# Mutations in a minibinder against bacterial aspartate 1-decarboxylase

The binder covers a surface of aspartate 1-decarboxylase formed by β-strands and their adjoining loops, where aromatic and aliphatic side chains lie among polar and acidic ones. The binder itself is a helical protein of 85 residues.

Target sequence: MYRCMCRCKIKGGRVTDKNIYYEGSITLDKKILEASGILPGEMVYVLNINNGARVSTYTIEGKENSGTICLNGPSARYFEKGDEVIILAVSFVSEEELGKGWKLKITELDENNRVKKG

Starting binder sequence: MKRKLTPEEHEMVLAHLTAFENMLRRARAAGGPAVEMYYQEMVGNIRHILGADLKAPDRRRLERIARELRRLRRDYRRRQRRARQ

Computed backbone of the complex, before any changes:
């Protein structure tokens, strides 16, 4: 049996840009993806702390060390520059693997969307 | 014939190609309803990007992605119809 487990959580990120000309994705700085263990193309939930909106979409890789968190496509209308977001990735995990232990990976960003150490 | 990409647009295309290849891998591995989810997430952007003046290798890469995605969806929908009967 497989369970849908939250695998990683990115906290403290702020939207840097919006792009309505694509049909759906979120661009994340390469360093954010690397630190969180999220691969380009991975489905994520994006929660807007400022207004409570929640969307799901896939990630694409943004420029390394740019601090980019950009909503591409129609979902961008639920976000404004500077809005604080939480980004969640999930995984379907076998009960056997869960029996070995499960750990949510939390990546916290500073006010410039740089990965905080620790 | 088609509009020329700016350098920024080209970088976005490459980022999407990488994302699409990962999504295909996940769709293939997961199967079932996940195939339809990935199809719906990818098809609009694939169509949009194919409308651009892509370099030949990038166009071939994207066309391979599109073909495989459509094949996975066809197989899923065929199995779904058989399960209902």
């Amino acid at each position: 049996m497989y369970r849908c487990m939250c695998r990683c959580k990115i906290k403290g990120g702020r939207v840097t840009d919006k792009n309505i000309y694509y049909e759906g994705s979120i661009t994340l700085d390469k360093k954010i993806l690397e630190a969180s263990g999220i691969l380009p193309g991975e489905m994520v939930y994006v929660l807007n702390i400022n207004n409570g909106a929640r969307v799901s979409t896939y990630t694409i890789e943004g420029k390394e060390n740019s601090g980019t968190i950009c909503l591409n496509g129609p979902s961008a209308r639920y976000f404004e520059k500077g809005d604080e977001v939480i980004i969640l990735a999930v995984s379907f995990v076998s009960e056997e693997e869960l029996g070995k232990g499960w750990k949510l990976k939390i990546t916290e960003l500073d006010e410039n969307n740089r990965v905080k150490k620790g | 014939m088609k509009r020329k990409l700016t350098p920024e647009e080209h970088e976005m295309v490459l980022a999407h190609l990488t994302a699409f290849e990962n999504m295909l891998r996940r769709a293939r591995a997961a199967g079932g309803p996940a195939v339809e989810m990935y199809y719906q997430e990818m098809v609009g952007n694939i169509r949009h990007i194919l409308g651009a003046d892509l370099k030949a290798p990038d166009r071939r890469r994207l066309e391979r992605i599109a073909r495989e995605l459509r094949r996975l969806r066809r197989d899923y929908r065929r199995r779904q119809r058989r399960a209902r009967q």

All structures and outcomes here are computed predictions, and none is an experimental measurement. Mutations are always in the binder, and each variant is compared with the working design, the best one up to that point.

1. Phe20Leu in helix 1 is combined with Glu41Lys in helix 2. The starting design has no reliable placement on the target, so neither original residue has assignable contacts. With both mutations present, the binder's hold is predicted to loosen. The variant also lacks a reliable placement, and the effects of the smaller side chain and the reversed charge cannot be separated.

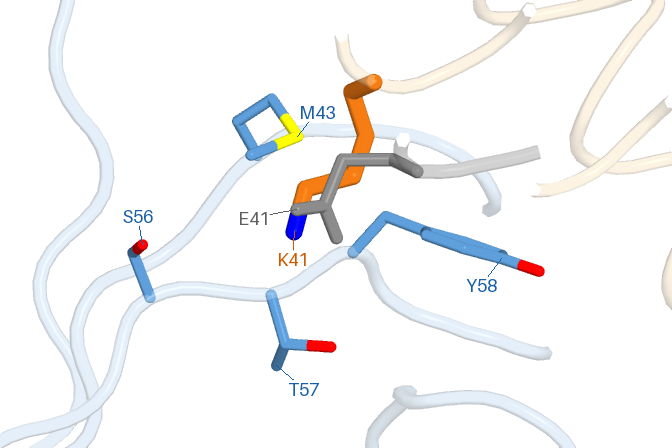
Glu41Lys is shown near target Met43 and Tyr58, with the old side chain gray, the new one orange and target residues blue. The close-ups each come from a single predicted structure, whose polar contacts are dashed; the discussion ignores those that don't recur across predictions.

2. His48Ile replaces a polar ring in helix 2, likewise without assignable contacts, with a branched hydrocarbon. Calculations indicate that it favors complex formation. The binder now takes a defined position, with Ile48 against the target loop of Tyr21, Tyr22 and Glu23. A nonpolar side chain probably suits the two tyrosine rings better. This variant becomes the working design.

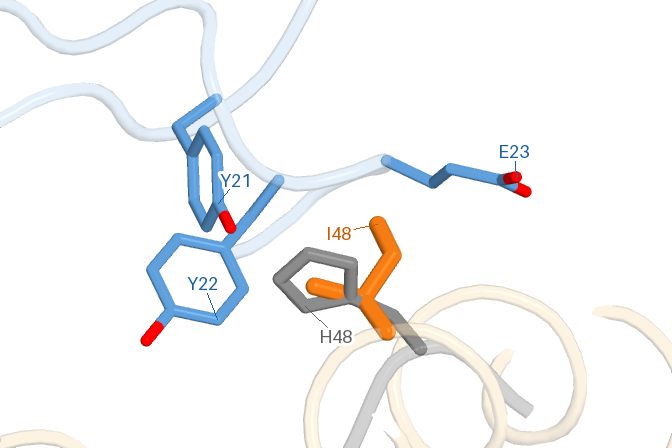
His48Ile is shown with target Tyr21, Tyr22 and Glu23.

3. Met12Gln alters a helix 1 residue that rests against target Tyr22 and Asn72. In the model, the mutation hurts binding. The placement becomes uncertain again, possibly because an amide, though similar in length to methionine, is costly to bury against an aromatic ring. Met12 stays.

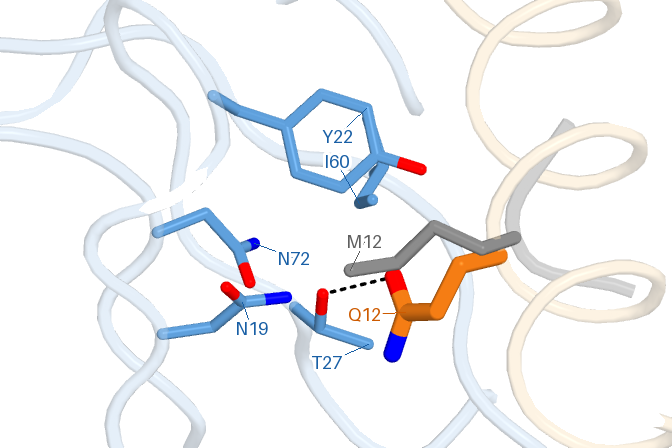
Met12Gln is shown with target Tyr22, Ile60 and Asn72.

4. Phe20Pro replaces the helix 1 ring that contacts target Tyr58. The variant is expected to be far less able to bind. No dependable complex emerges. Proline removes the aromatic contact and lacks the backbone NH needed within a helix, so it probably distorts helix 1 as well. Phe20 is retained.

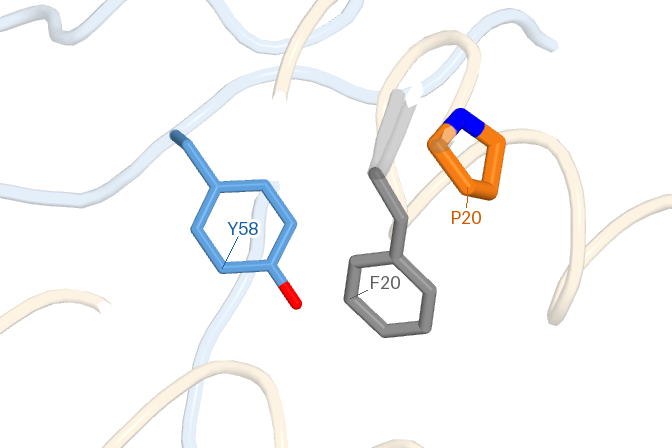
Phe20Pro is overlaid on the earlier design's pose beside target Tyr58.

5. Glu41Ala shortens a helix 2 side chain that lies against target Met43. With alanine here, the predicted hold on the target weakens. The binder has no well-defined position, perhaps because a methyl group cannot reach the surface that glutamate covers. Glu41 stays.

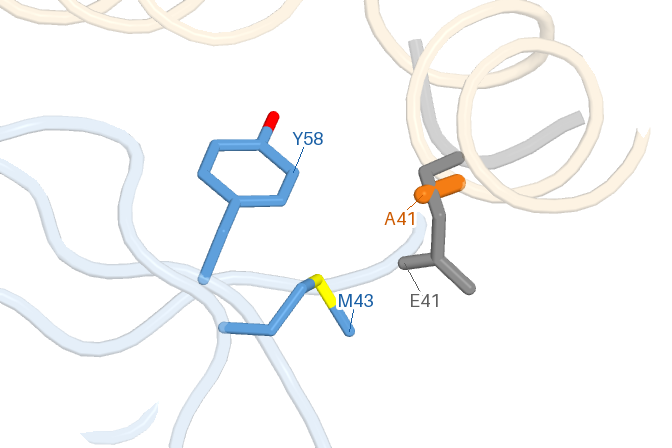
Glu41Ala is shown with target Met43 and Tyr58.

6. Thr18Val in helix 1 is paired with Pro33Tyr in helix 2. Thr18 touches target Pro40, while Pro33 has no consistent partner. Calculations indicate that the pair disfavors complex formation. New contacts cannot be assigned with confidence. Either the lost hydroxyl or a change in helix 2 geometry could be responsible, and neither mutation is kept.

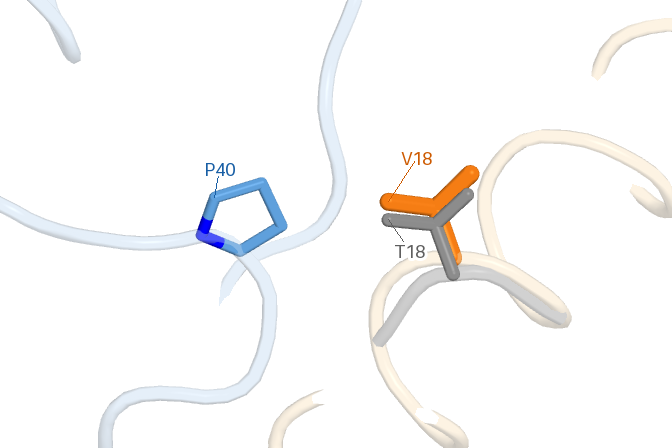
Thr18Val is shown with target Pro40.

7. His16Tyr in helix 1 accompanies Asp58Ala in helix 3. His16 contacts target Tyr22, Tyr58 and Ile60 and hydrogen-bonds to target Ser25, whereas binder Asp58 makes no persistent target contact. Together the mutations help modelled binding. Tyr16 preserves the histidine's interactions and also packs against Ser25. Elsewhere, binder Arg3 gains packing and a hydrogen bond with target Tyr21, and target Tyr58 gains contact with binder Glu41 while losing binder Ala19. The larger ring may fill its site better, although its effect is not isolated from that of Asp58Ala. Both are carried forward.

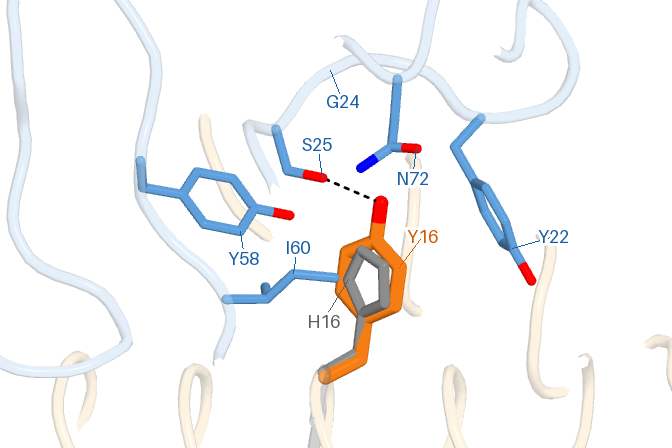
His16Tyr is shown with target Tyr22, Ser25, Tyr58 and Ile60.

8. Met12Gln and Pro33Tyr are applied together. Met12 now touches target Tyr22, Ile60 and Asn72, and Pro33 still has no regular partner. The variant is predicted to leave the binder much less able to bind. Its position is unresolved. The result fits a need for nonpolar packing at position 12, but Pro33Tyr may contribute. Both are discarded.

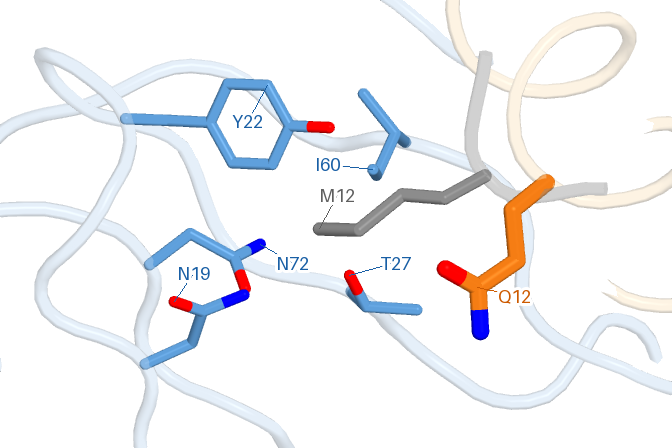
Met12Gln is overlaid on the earlier design's pose near target Tyr22, Ile60 and Asn72.

9. Arg3Lys changes a loop residue that lies against target Tyr21 and hydrogen-bonds to it. With lysine present, the binder's hold is expected to stay about the same. Lys3 only grazes Tyr21, and binder Ala15 loses contact with target Ile60. These interactions therefore seem to contribute little. The working design keeps Arg3.

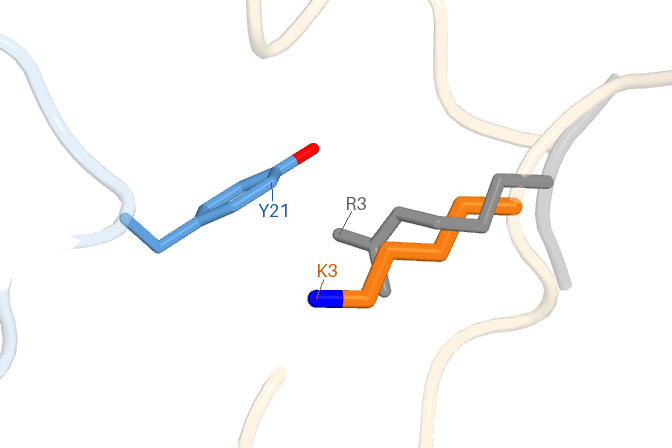
Arg3Lys is shown with target Tyr21.

10. Ile48Pro replaces the helix 2 residue seated against target Tyr21, Tyr22 and Glu23. Calculations indicate that it strongly disfavors complex formation. The binder no longer docks reliably, probably because proline both reduces the nonpolar contact and disturbs the helix facing this loop. Ile48 stays.

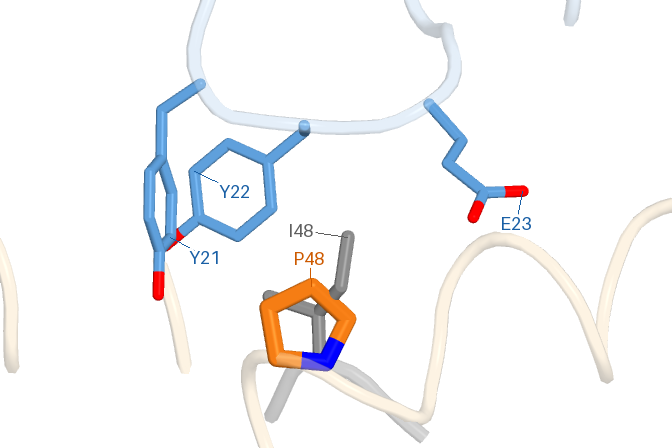
Ile48Pro is overlaid on the earlier design's pose beside target Tyr21, Tyr22 and Glu23.

11. Phe20Trp and Asn22Phe enlarge two helix 1 residues. Phe20 contacts target Tyr58, and Asn22 hydrogen-bonds to the backbone of target Pro40. The pair severely hurts predicted binding. No trustworthy placement remains. Tryptophan may crowd its site, and phenylalanine cannot supply the side-chain hydrogen bond, but their separate effects are unknown. Neither is kept.

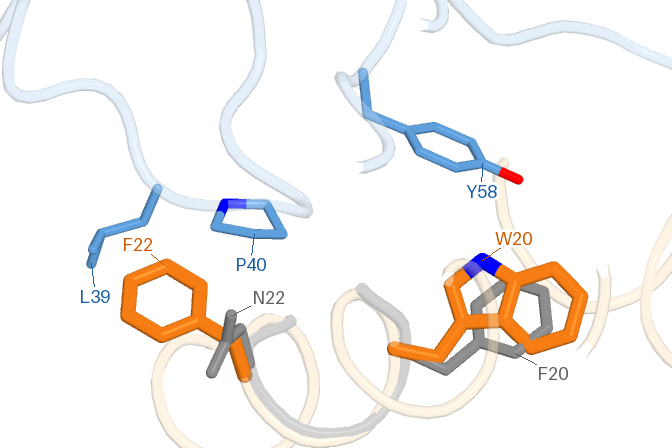
Phe20Trp and Asn22Phe are overlaid on the earlier design's pose with target Leu39, Pro40 and Tyr58.

12. Asn45His alters a helix 2 residue that touches target Tyr22 and Glu23 and hydrogen-bonds to target Tyr58 and the backbone of target Glu23 and Gly24. The variant is expected to be far less able to bind. The complex loses its defined arrangement. The compact amide can both donate and accept hydrogen bonds, and a bulkier imidazole probably cannot reproduce their geometry. Asn45 is retained.

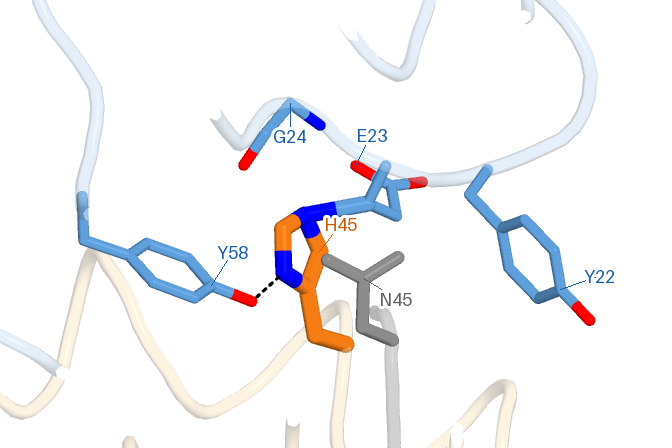
Asn45His is overlaid on the earlier design's pose with target Tyr22, Glu23, Gly24 and Tyr58.

13. Glu9Gln and Arg26Phe remove two charges from helix 1. Glu9 has no lasting target contact, while Arg26 hydrogen-bonds to the backbone of target Pro40 and Gly41. With both mutations present, the hold is predicted to tighten greatly. Phe26 gives up those hydrogen bonds and lies against target Leu39, Gly41 and Glu42, while Gln9 gains no stable partner. A flat ring may cover this leucine and glycine surface better than a flexible, charged side chain, though neither mutation is tested alone. Both enter the working design.

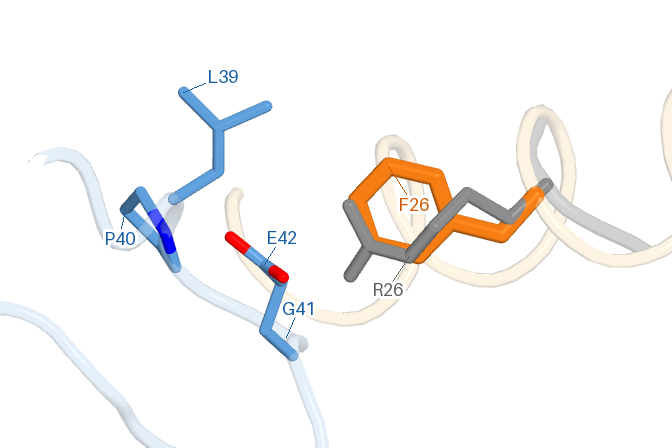
Arg26Phe is shown with target Leu39, Pro40, Gly41 and Glu42.

14. Val13Gly removes a helix 1 side chain that only brushes target Tyr22. Calculations indicate that it disfavors complex formation. Gly13 remains in marginal contact, and binder Gln9 gains a backbone hydrogen bond with Tyr22. The contacts do not explain the decline, which may reflect glycine's tendency to destabilize helices. Val13 stays.

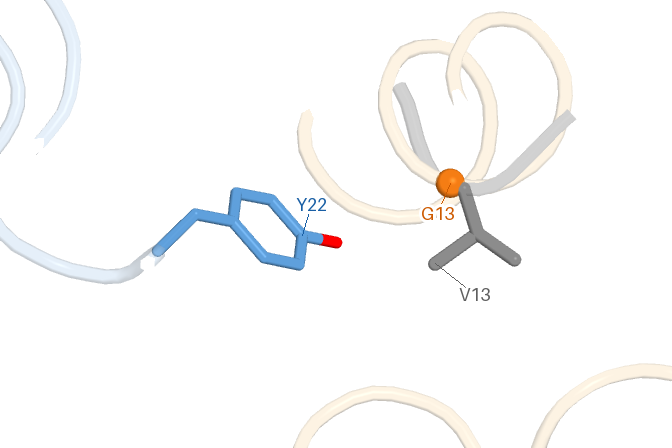
Val13Gly is shown with target Tyr22.

15. Val13Gly is combined with Glu41His. Val13 lightly touches target Tyr22, and Glu41 lies against target Met43 and Tyr58. The combination hurts computed binding. His41 keeps both partners, and binder Gly13 and Gln9 form backbone hydrogen bonds with Tyr22. However, binder Ala15 loses target Ile60, and binder Asn45 loses its bond to target Gly24. Since Val13Gly is unfavorable alone, the part played by histidine is unclear. Neither is kept.

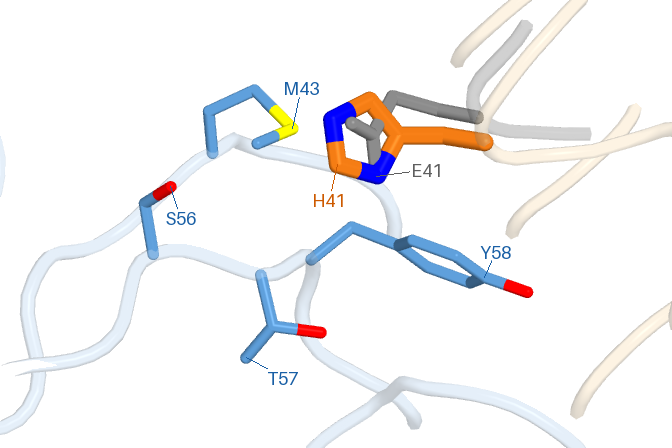
Glu41His is shown with target Met43, Ser56, Thr57 and Tyr58.

16. Ile49Met changes a helix 2 residue in contact with target Tyr22. The variant is predicted to leave the binder less able to bind. Met49 touches the same tyrosine, so the contacts offer no explanation, although a more flexible side chain may cost more to fix in place. Ile49 is retained.

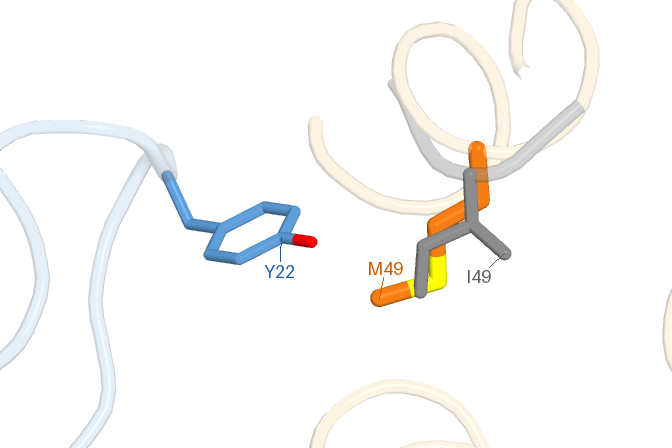
Ile49Met is shown with target Tyr22.

The best design overall is variant 13, which carries Glu9Gln, His16Tyr, Arg26Phe, His48Ile and Asp58Ala. Its interface is modelled with confidence, and it is predicted to bind far better than the starting design.

Final binder sequence: MKRKLTPEQHEMVLAYLTAFENMLRFARAAGGPAVEMYYQEMVGNIRIILGADLKAPARRRLERIARELRRLRRDYRRRQRRARQ

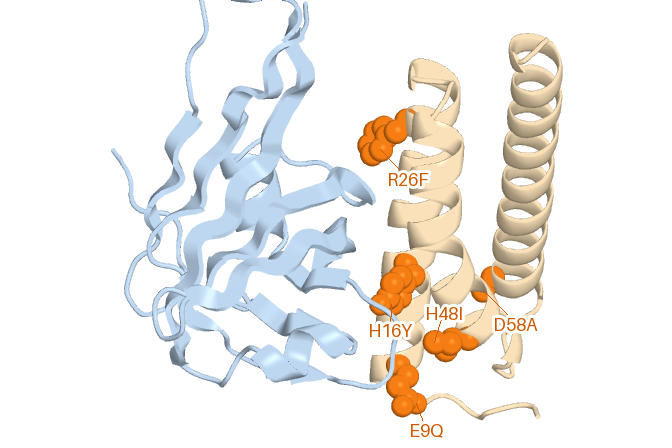
The final complex is shown with the target pale blue, the binder pale orange and side chains that differ from the start as orange spheres.

The predictions favor a binder that covers target Tyr21, Tyr22, Tyr58 and Ile60 with nonpolar and aromatic side chains from two helices: Met12, Tyr16 and Phe20 on helix 1, and Ile48 and Ile49 on helix 2. Ile48 is the only gain traced to a single mutation. Tyr16 and Phe26, the ring beside target Leu39 and Gly41, are each favored as part of a pair.

Among polar binder residues, the predictions favor a small amide at position 45 to bond with the target's loop backbone and Tyr58, and glutamate over alanine at position 41 beside target Met43. Binder Asn22, bonded to the backbone of target Pro40, has less direct support, and position 3 accepts arginine or lysine. The changes to avoid are proline at positions 20 and 48, glycine at 13, glutamine at 12, histidine at 45 and methionine at 49.